# Mutating an antibody Fv against Ferpe_1091

The site on Ferpe_1091, a nucleoid-associated protein from Thermotogales, poses a mixed chemical problem. Nonpolar side chains on its helices and loops lie beside glutamates, lysines and amides, so a binder has to cover greasy surface while accommodating polar groups that are costly to strip of water.

Target sequence, possibly a single domain of the protein: MKKLKSFGGRNLGGGGGAPGIPKNFAELQRLQMKMEEELKNLEESFAQEQVEVEVGGGALKIVATCDRQIRDIVYDKELLDDLEMFNDMLKTAMSEVWQKVESIREEKTNEIIAKYNPLA

Starting Fv: VH: EVQLLESGGGLVQPGGSLRLSCAASGFNMGFYAMNWVRQAPGKGLEWVSSIGLGPFDIYYADSVKGRFTISRDNSKNTLYLQMNSLRAEDTAVYYCAGTTVFGVMAVWGQGTTVTVSS VL: DIQMTQSPSSLSASVGDRVTITCRSSQRENVIINWYQQKPGKAPKLLIFVNDFLRSGVPSRFRGSGSETDFTLTISGLQPEDSATYYCQQARRYSHTFGGGTKVEIK

A model of the two together, with the target as the first chain:
Amino acid sequence: MKKLKSFGGRNLGGGGGAPGIPKNFAELQRLQMKMEEELKNLEESFAQEQVEVEVGGGALKIVATCDRQIRDIVYDKELLDDLEMFNDMLKTAMSEVWQKVESIREEKTNEIIAKYNPLA
Amino acid sequence: EVQLLESGGGLVQPGGSLRLSCAASGFNMGFYAMNWVRQAPGKGLEWVSSIGLGPFDIYYADSVKGRFTISRDNSKNTLYLQMNSLRAEDTAVYYCAGTTVFGVMAVWGQGTTVTVSS
Amino acid sequence: DIQMTQSPSSLSASVGDRVTITCRSSQRENVIINWYQQKPGKAPKLLIFVNDFLRSGVPSRFRGSGSETDFTLTISGLQPEDSATYYCQQARRYSHTFGGGTKVEIK
Repeated sequence: MKKLKSFGGRNLGGGGGAPGIPKNFAELQRLQMKMEEELKNLEESFAQEQVEVEVGGGALKIVATCDRQIRDIVYDKELLDDLEMFNDMLKTAMSEVWQKVESIREEKTNEIIAKYNPLA
Repeated sequence: EVQLLESGGGLVQPGGSLRLSCAASGFNMGFYAMNWVRQAPGKGLEWVSSIGLGPFDIYYADSVKGRFTISRDNSKNTLYLQMNSLRAEDTAVYYCAGTTVFGVMAVWGQGTTVTVSS
Repeated sequence: DIQMTQSPSSLSASVGDRVTITCRSSQRENVIINWYQQKPGKAPKLLIFVNDFLRSGVPSRFRGSGSETDFTLTISGLQPEDSATYYCQQARRYSHTFGGGTKVEIK
């Protein structure tokens, strides 16, 4: 966390990418709106951000995008010889892929929030 | 035209439950950290709980931890407070407030009254 | 964790007077204080944000000042409509602490 003094107008225009402390209420509102725009753009970008998980040494792979859509399920056909194991592997792979998607969404959302909210 | 409107207050016995709602209009609640702030009769303001922009950004005052649950539904533009195991000291007007960047509570509702009494 | 000590708890003053309300934070660094005005039966209203900036439409007779742990709200030239309770709030990202409030009454 940065000190308040470093945000109090004296660091306006610094090369860190973070906005300075607003000088008036109109600037506060503009910073809020800018954060809203960045969050909206981030949400739109999740459709193009892919993640993959593999289980069973690569015998089963799931591909998803961070907008919470499954894009592909790829598996070795030998898994069909044991449907209980295949089912268990699917459950594991699905759990892992959603954890990965939510982790990426959280990380990227927090980066934007921290940029506009330098508070503890 | 920006408004927050609380509802769900009422009279309840100790140990009971209530669910408060706060409907937002004129702005998108999903871009604000949202708060419940309460005020007991004749007393000052007490922050109760916040829900931030991320899925795990939920915080409670020590006095309500384990009994109250904050949540929101951004598709309905509505904030909630589930209050369980209510006590007499929970008697208050409950305000909903929206926080801008820098922790500024710029938008407040008019409050809903919760009375916990035998 | 954070304690906000606000004083006085009440005061009575005449129209035209200068009044001063103080808040002290138990946190030593990176303190951001917002100030709110609350009239009876009404919700609080933001008055001053980020220590010393006025919300749009707030009269210039209101002034926030202070640094580190000690912050003040000053009303220079008290008006009848300033009769209210004033609260400081230490802001954190998602956890907030209010001072105990100062009731300002007109004599």

All structures and outcomes here come from computation, and none is measured at the bench. Binder residues carry HC or LC, for heavy or light chain, and unprefixed residues belong to the target. Numbering is sequential along each chain and follows no antibody scheme. Each variant is compared with the parent, the best design up to that point.

## HC L53S + LC V31F

Predicted binding after HC L53S + LC V31F is far worse than that of the parent. HC L53 in CDR-H2 rests against M35 and I113, while LC V31 in CDR-L1 has no lasting contact. The variant cannot be placed reliably on the target, so its new contacts are unknown. Serine may leave a hydrophobic patch uncovered, or the added ring may crowd its loop.

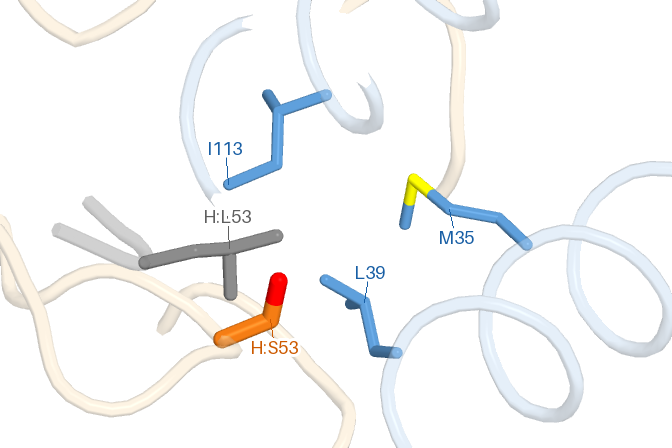
HC L53S near M35, L39 and I113, with the old side chain gray, the new one orange and target residues blue. Dashes in these pictures mark polar contacts in a single prediction; the text goes by what most predictions agree on, which may be fewer bonds.

## LC N30L + LC R55N

If LC N30L + LC R55N is made, the Fv is expected to bind about equally well. LC 30 in CDR-L1 moves from M1 to L4, and LC 55 in CDR-L2 stays against F25 as asparagine. HC F102 also picks up L12. The F25 contact apparently does not require arginine. The parent stays.

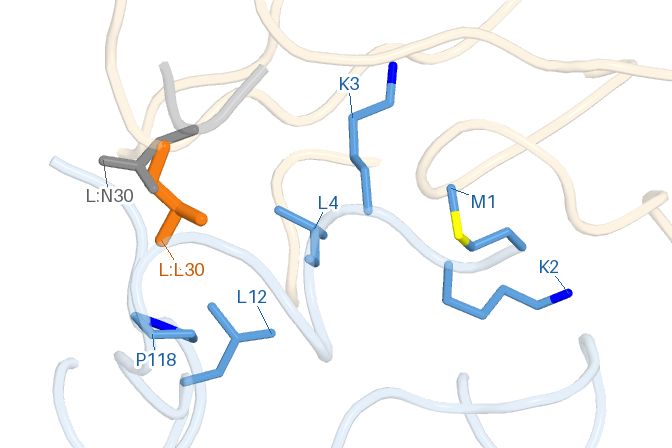
LC N30L beside the target's M1 to L4, L12 and P118.

## HC F31H + LC R55G + LC A91K

With HC F31H + LC R55G + LC A91K, the computed verdict for binding is a large impairment. In the parent, HC F31 in CDR-H1 covers E36 and L39 and hydrogen-bonds to Q32 through backbone. LC R55 meets F25, and LC A91 in CDR-L3 grazes L119. No dependable complex emerges. A more polar ring by L39 or a long, charged side chain by L119 could be responsible, but no mutation is isolated.

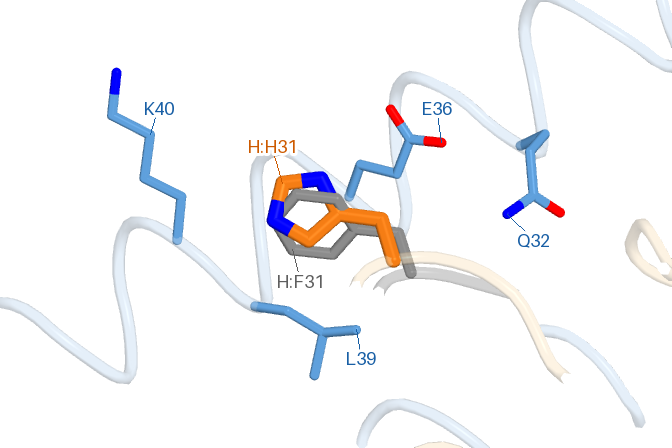
HC F31H with Q32, E36, L39 and K40.

## LC F49Q + LC R93W

Modelled binding after LC F49Q + LC R93W falls far below the parent's. Framework residue LC F49 lies against N24, F25 and L28, and LC R93 in CDR-L3 hydrogen-bonds to the backbone of N117 and L119. The variant's placement is too uncertain to read. Glutamine offers less nonpolar surface and tryptophan lacks arginine's flexible set of donors, so either could be costly.

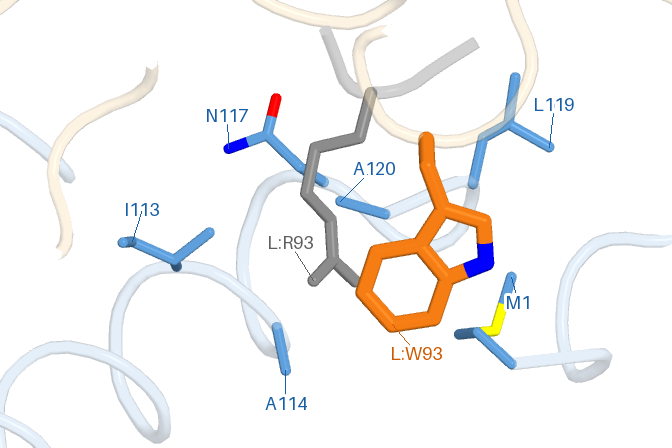
LC R93W among M1, I113, A114, N117, L119 and A120.

## HC F102W

If HC F102W is made, the Fv is predicted to bind better. This CDR-H3 residue keeps I21, P22, P118 and its backbone hydrogen bond to N117, and now reaches L28 and L119 too. Nearby, HC V101 gains L31, LC F49 gains P22 and LC F53 gains I21. The larger indole seems to fill the space between the target's proline-bearing loops more completely. The gain belongs to this one mutation, and the variant becomes the parent.

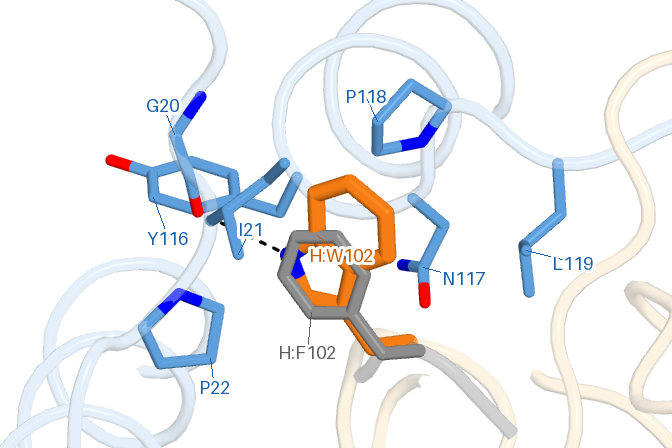
HC F102W with the target segments G20 to P22 and Y116 to L119.

## LC F49L + LC F53W

Introducing LC F49L + LC F53W gives a predicted impairment of binding. Leucine at LC 49 holds F25 and L28 but lets go of P22 and N24. Tryptophan at LC 53 in CDR-L2 keeps K23 and trades I21 for N24. The pair gives up nonpolar contact with the I21–P22 loop, which plausibly explains the decline. The parent is retained.

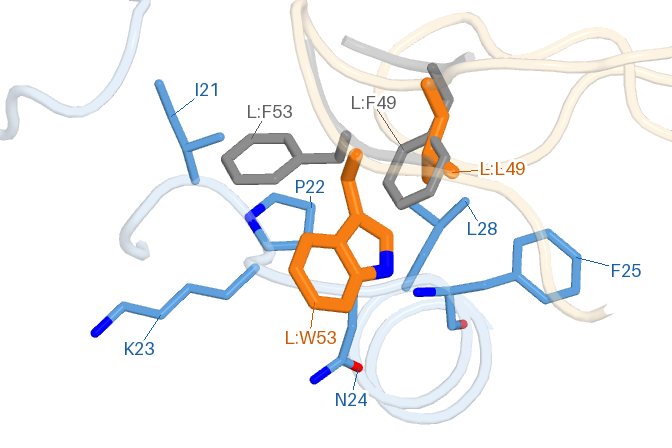
LC F49L + LC F53W against the stretch from I21 to F25, and L28.

## HC L53P + HC V101L + HC W102F

Binding after HC L53P + HC V101L + HC W102F is computed to be worse than the parent's. HC P53 exchanges M35 for L39 while holding I113, and HC L101 adds Y116. Phenylalanine at HC 102 reaches F7 and L12 but loses I21, L119 and the N117 hydrogen bond. The LC contacts with I21 and P22 that came with tryptophan also go. Undoing that earlier gain is the likeliest cause, and the parent stands.

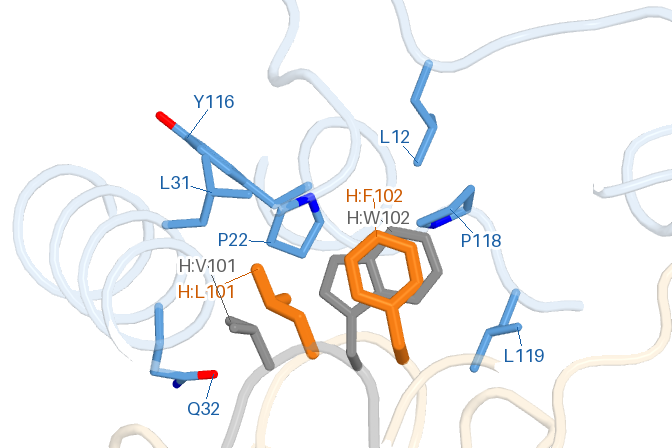
HC W102F + HC V101L with L12, P22, L31, Q32, Y116, P118 and L119.

## HC F31G + HC Y32D

If HC F31G + HC Y32D is made, the Fv is expected to bind far worse. Glycine preserves the backbone hydrogen bond to Q32 but abandons the packing on E36, L39 and K40. HC Y32 lies against Q32 and hydrogen-bonds to E36, whereas aspartate bonds to Q32 and sets a negative charge next to E36. Lost cover and charge repulsion may both contribute.

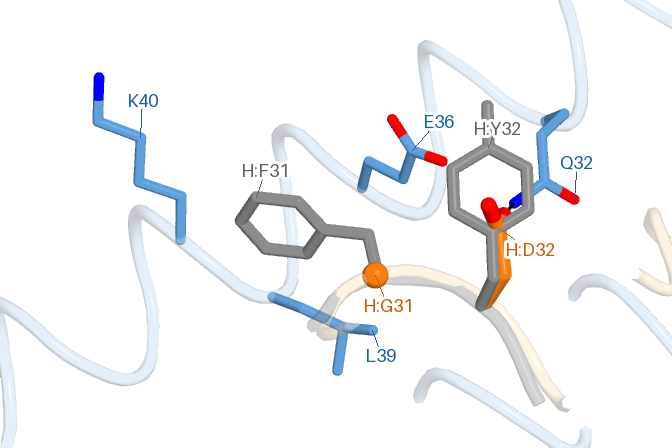
HC F31G + HC Y32D facing Q32, E36, L39 and K40.

## HC L53V + HC V104W + LC F53V

For HC L53V + HC V104W + LC F53V, the modelled verdict is a severe impairment of binding. In the parent, HC L53 meets M35 and I113, HC V104 in CDR-H3 meets L28, and LC F53 spans I21 and K23. The prediction settles on no trustworthy arrangement. Tryptophan may be too large beside L28, or the valines may fall short of their partners.

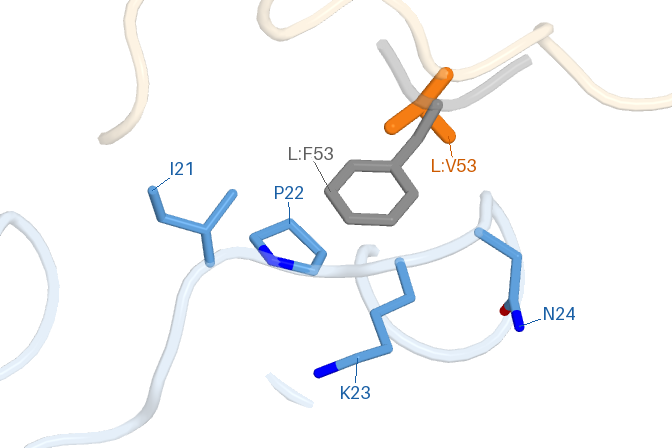
LC F53V beside I21, P22, K23 and N24.

## HC Y32R + HC T100I + HC V101L

Predicted binding after HC Y32R + HC T100I + HC V101L is better than the parent's. Arginine replaces the hydrogen bond to E36 with a salt bridge, placing positive charge where the aspartate variant put negative. In CDR-H3, HC I100 settles on L28 and Q32, which threonine only skims, and HC L101 extends to Y116. HC P55 and HC F56 also reach E102.

There are losses: HC F31 drops its Q32 hydrogen bond, HC L53 leaves M35 and HC W102 leaves L28. Charge pairing and fuller nonpolar packing presumably outweigh them, though the credit cannot be divided. All three mutations carry forward.

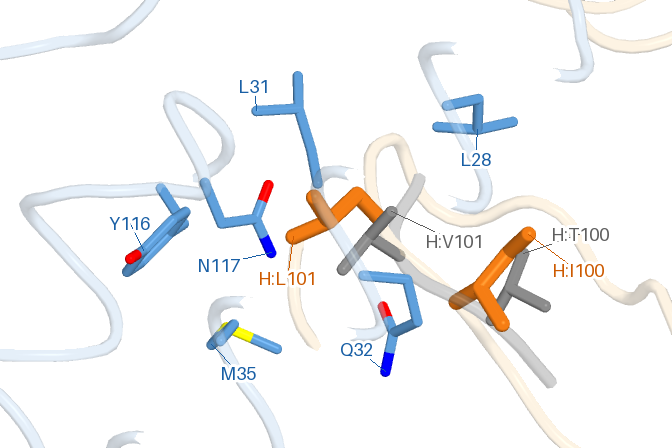
HC V101L + HC T100I with L28, L31, Q32, M35, Y116 and N117.

## HC F31Y + LC D52Q

If HC F31Y + LC D52Q is made, the Fv should bind about as well, by computation. Tyrosine keeps E36, L39 and K40, losing only E43, so a six-membered ring seems to serve with or without a hydroxyl. LC 52 in CDR-L2 remains peripheral, brushing F7 instead of G8. Neither mutation is adopted.

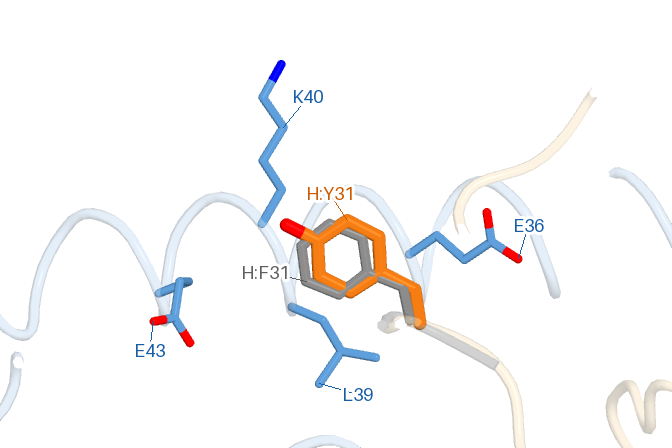
HC F31Y along E36, L39, K40 and E43.

## HC L53P + LC R55G

If HC L53P + LC R55G is introduced, the predicted verdict for binding is improvement. HC L53 by now touches only I113, and proline adds L39. Glycine at LC 55 nearly vacates F25, which HC I100 now contacts. HC F56 gains a backbone hydrogen bond to E106, and LC R93 bonds to the N117 backbone.

Proline may shape CDR-H2 favorably while removal of arginine lets the interface settle around F25. Both mutations appear earlier in poorer variants with different partners, so a losing combination does not condemn each member. This variant becomes the parent.

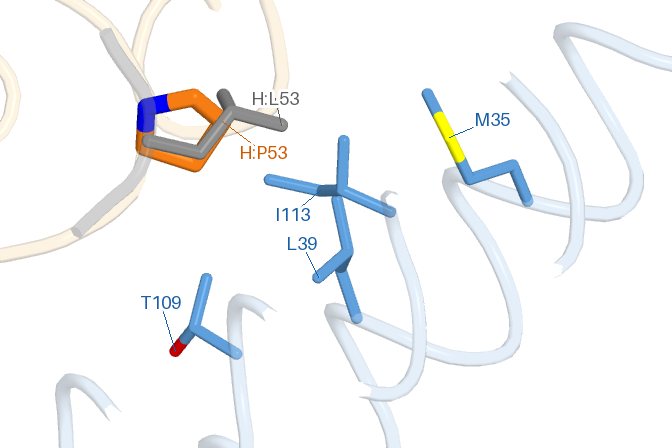
HC L53P with M35, L39, T109 and I113.

## HC F56R + LC R92F

Computed binding after HC F56R + LC R92F is worse than the parent's. Arginine at HC 56 in CDR-H2 forms a salt bridge with E106 but gives up the E102 contact and the backbone hydrogen bond. LC 92 in CDR-L3 hardly reaches L119 and A120 in either form. An exposed ion pair may not repay the loss of a ring lying along the helix, although the LC mutation could contribute. The parent stays.

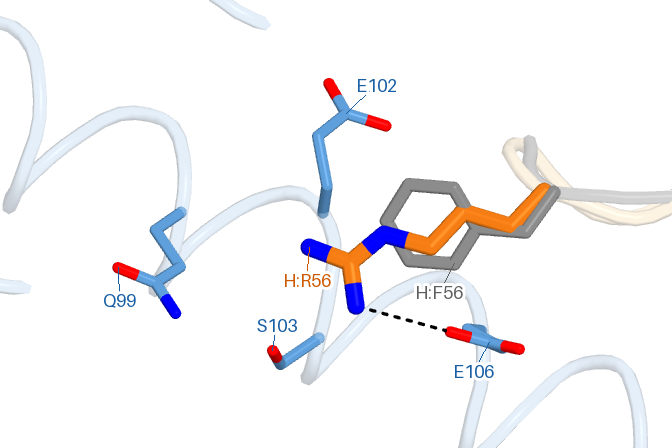
HC F56R near Q99, E102, S103 and E106.

## HC D57G + LC I32V + LC D52G

If HC D57G + LC I32V + LC D52G is made, the Fv is predicted to bind far worse. Glycine at HC 57 removes a like charge near E106, yet HC P55 loses R105, and HC F56 loses E102 and its hydrogen bond to E106. LC I32 in CDR-L1 sits against F7 and L119, which the shorter valine scarcely reaches. LC 52 makes no stable contact either way. A looser CDR-H2 and thinner LC packing could both outweigh the relieved repulsion.

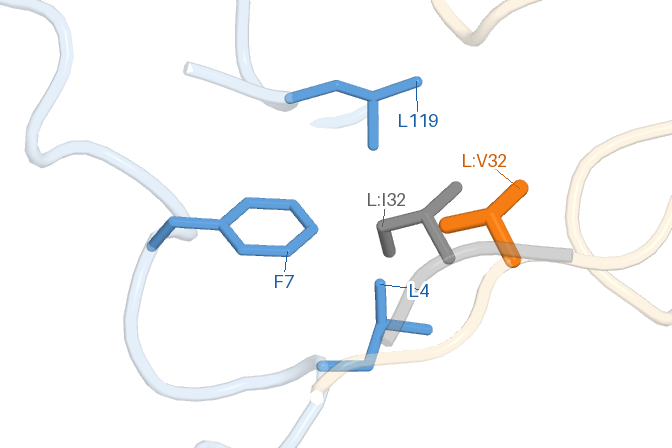
LC I32V with L4, F7 and L119.

## HC F56I

With HC F56I, the expected verdict for binding is impairment. Isoleucine still touches E106 but loses E102 and the backbone hydrogen bond, and HC P55 leaves R105. HC D57 is no longer close to E106, without net benefit. Together with the arginine variant, this suggests that the flat ring suits this helix in a way that neither charge nor hydrophobicity alone reproduces. The parent is kept.

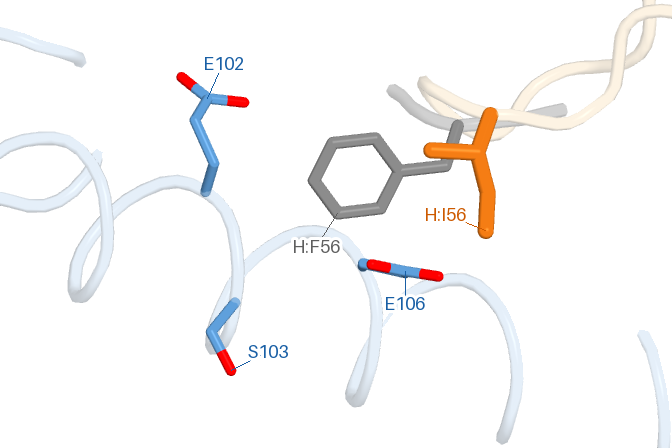
HC F56I beside E102, S103 and E106.

## The resulting design

The best design carries HC Y32R + HC L53P + HC T100I + HC V101L + HC F102W + LC R55G. Its interface is modelled with confidence, and its predicted binding is far better than that of the starting Fv.

Final Fv: VH: EVQLLESGGGLVQPGGSLRLSCAASGFNMGFRAMNWVRQAPGKGLEWVSSIGPGPFDIYYADSVKGRFTISRDNSKNTLYLQMNSLRAEDTAVYYCAGTILWGVMAVWGQGTTVTVSS VL: DIQMTQSPSSLSASVGDRVTITCRSSQRENVIINWYQQKPGKAPKLLIFVNDFLGSGVPSRFRGSGSETDFTLTISGLQPEDSATYYCQQARRYSHTFGGGTKVEIK

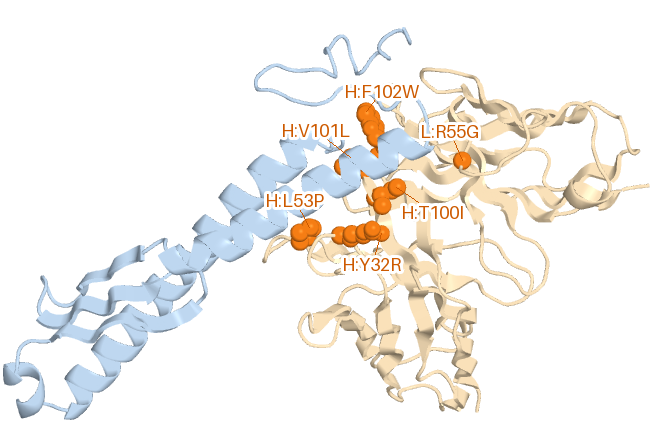
The final complex, with the target pale blue, the binder pale orange and side chains that differ from the start as orange spheres.

## What this target wants

The predictions favor a nonpolar CDR-H3 at the center: tryptophan at HC 102 against I21, P22, P118 and L119, isoleucine at HC 100 on F25 and L28, and leucine at HC 101 between M35 and Y116. Around it they favor phenylalanine or tyrosine at HC 31, arginine at HC 32 opposite E36, and phenylalanine at HC 56 along E102 and E106. Proline at HC 53 with glycine at LC 55 suits this background. The better designs also retain LC F49 and LC F53 by the I21 to L28 stretch, LC I32 on F7 and L119, and LC R93 bonded to the target backbone.

The predictions disfavor acid next to E36, loss of the contacting aromatic rings, bulk at HC 104 and trading the HC 56 ring for a salt bridge. Only the HC 102 and HC 56 preferences rest on single mutations, and the rest are inferred from combinations.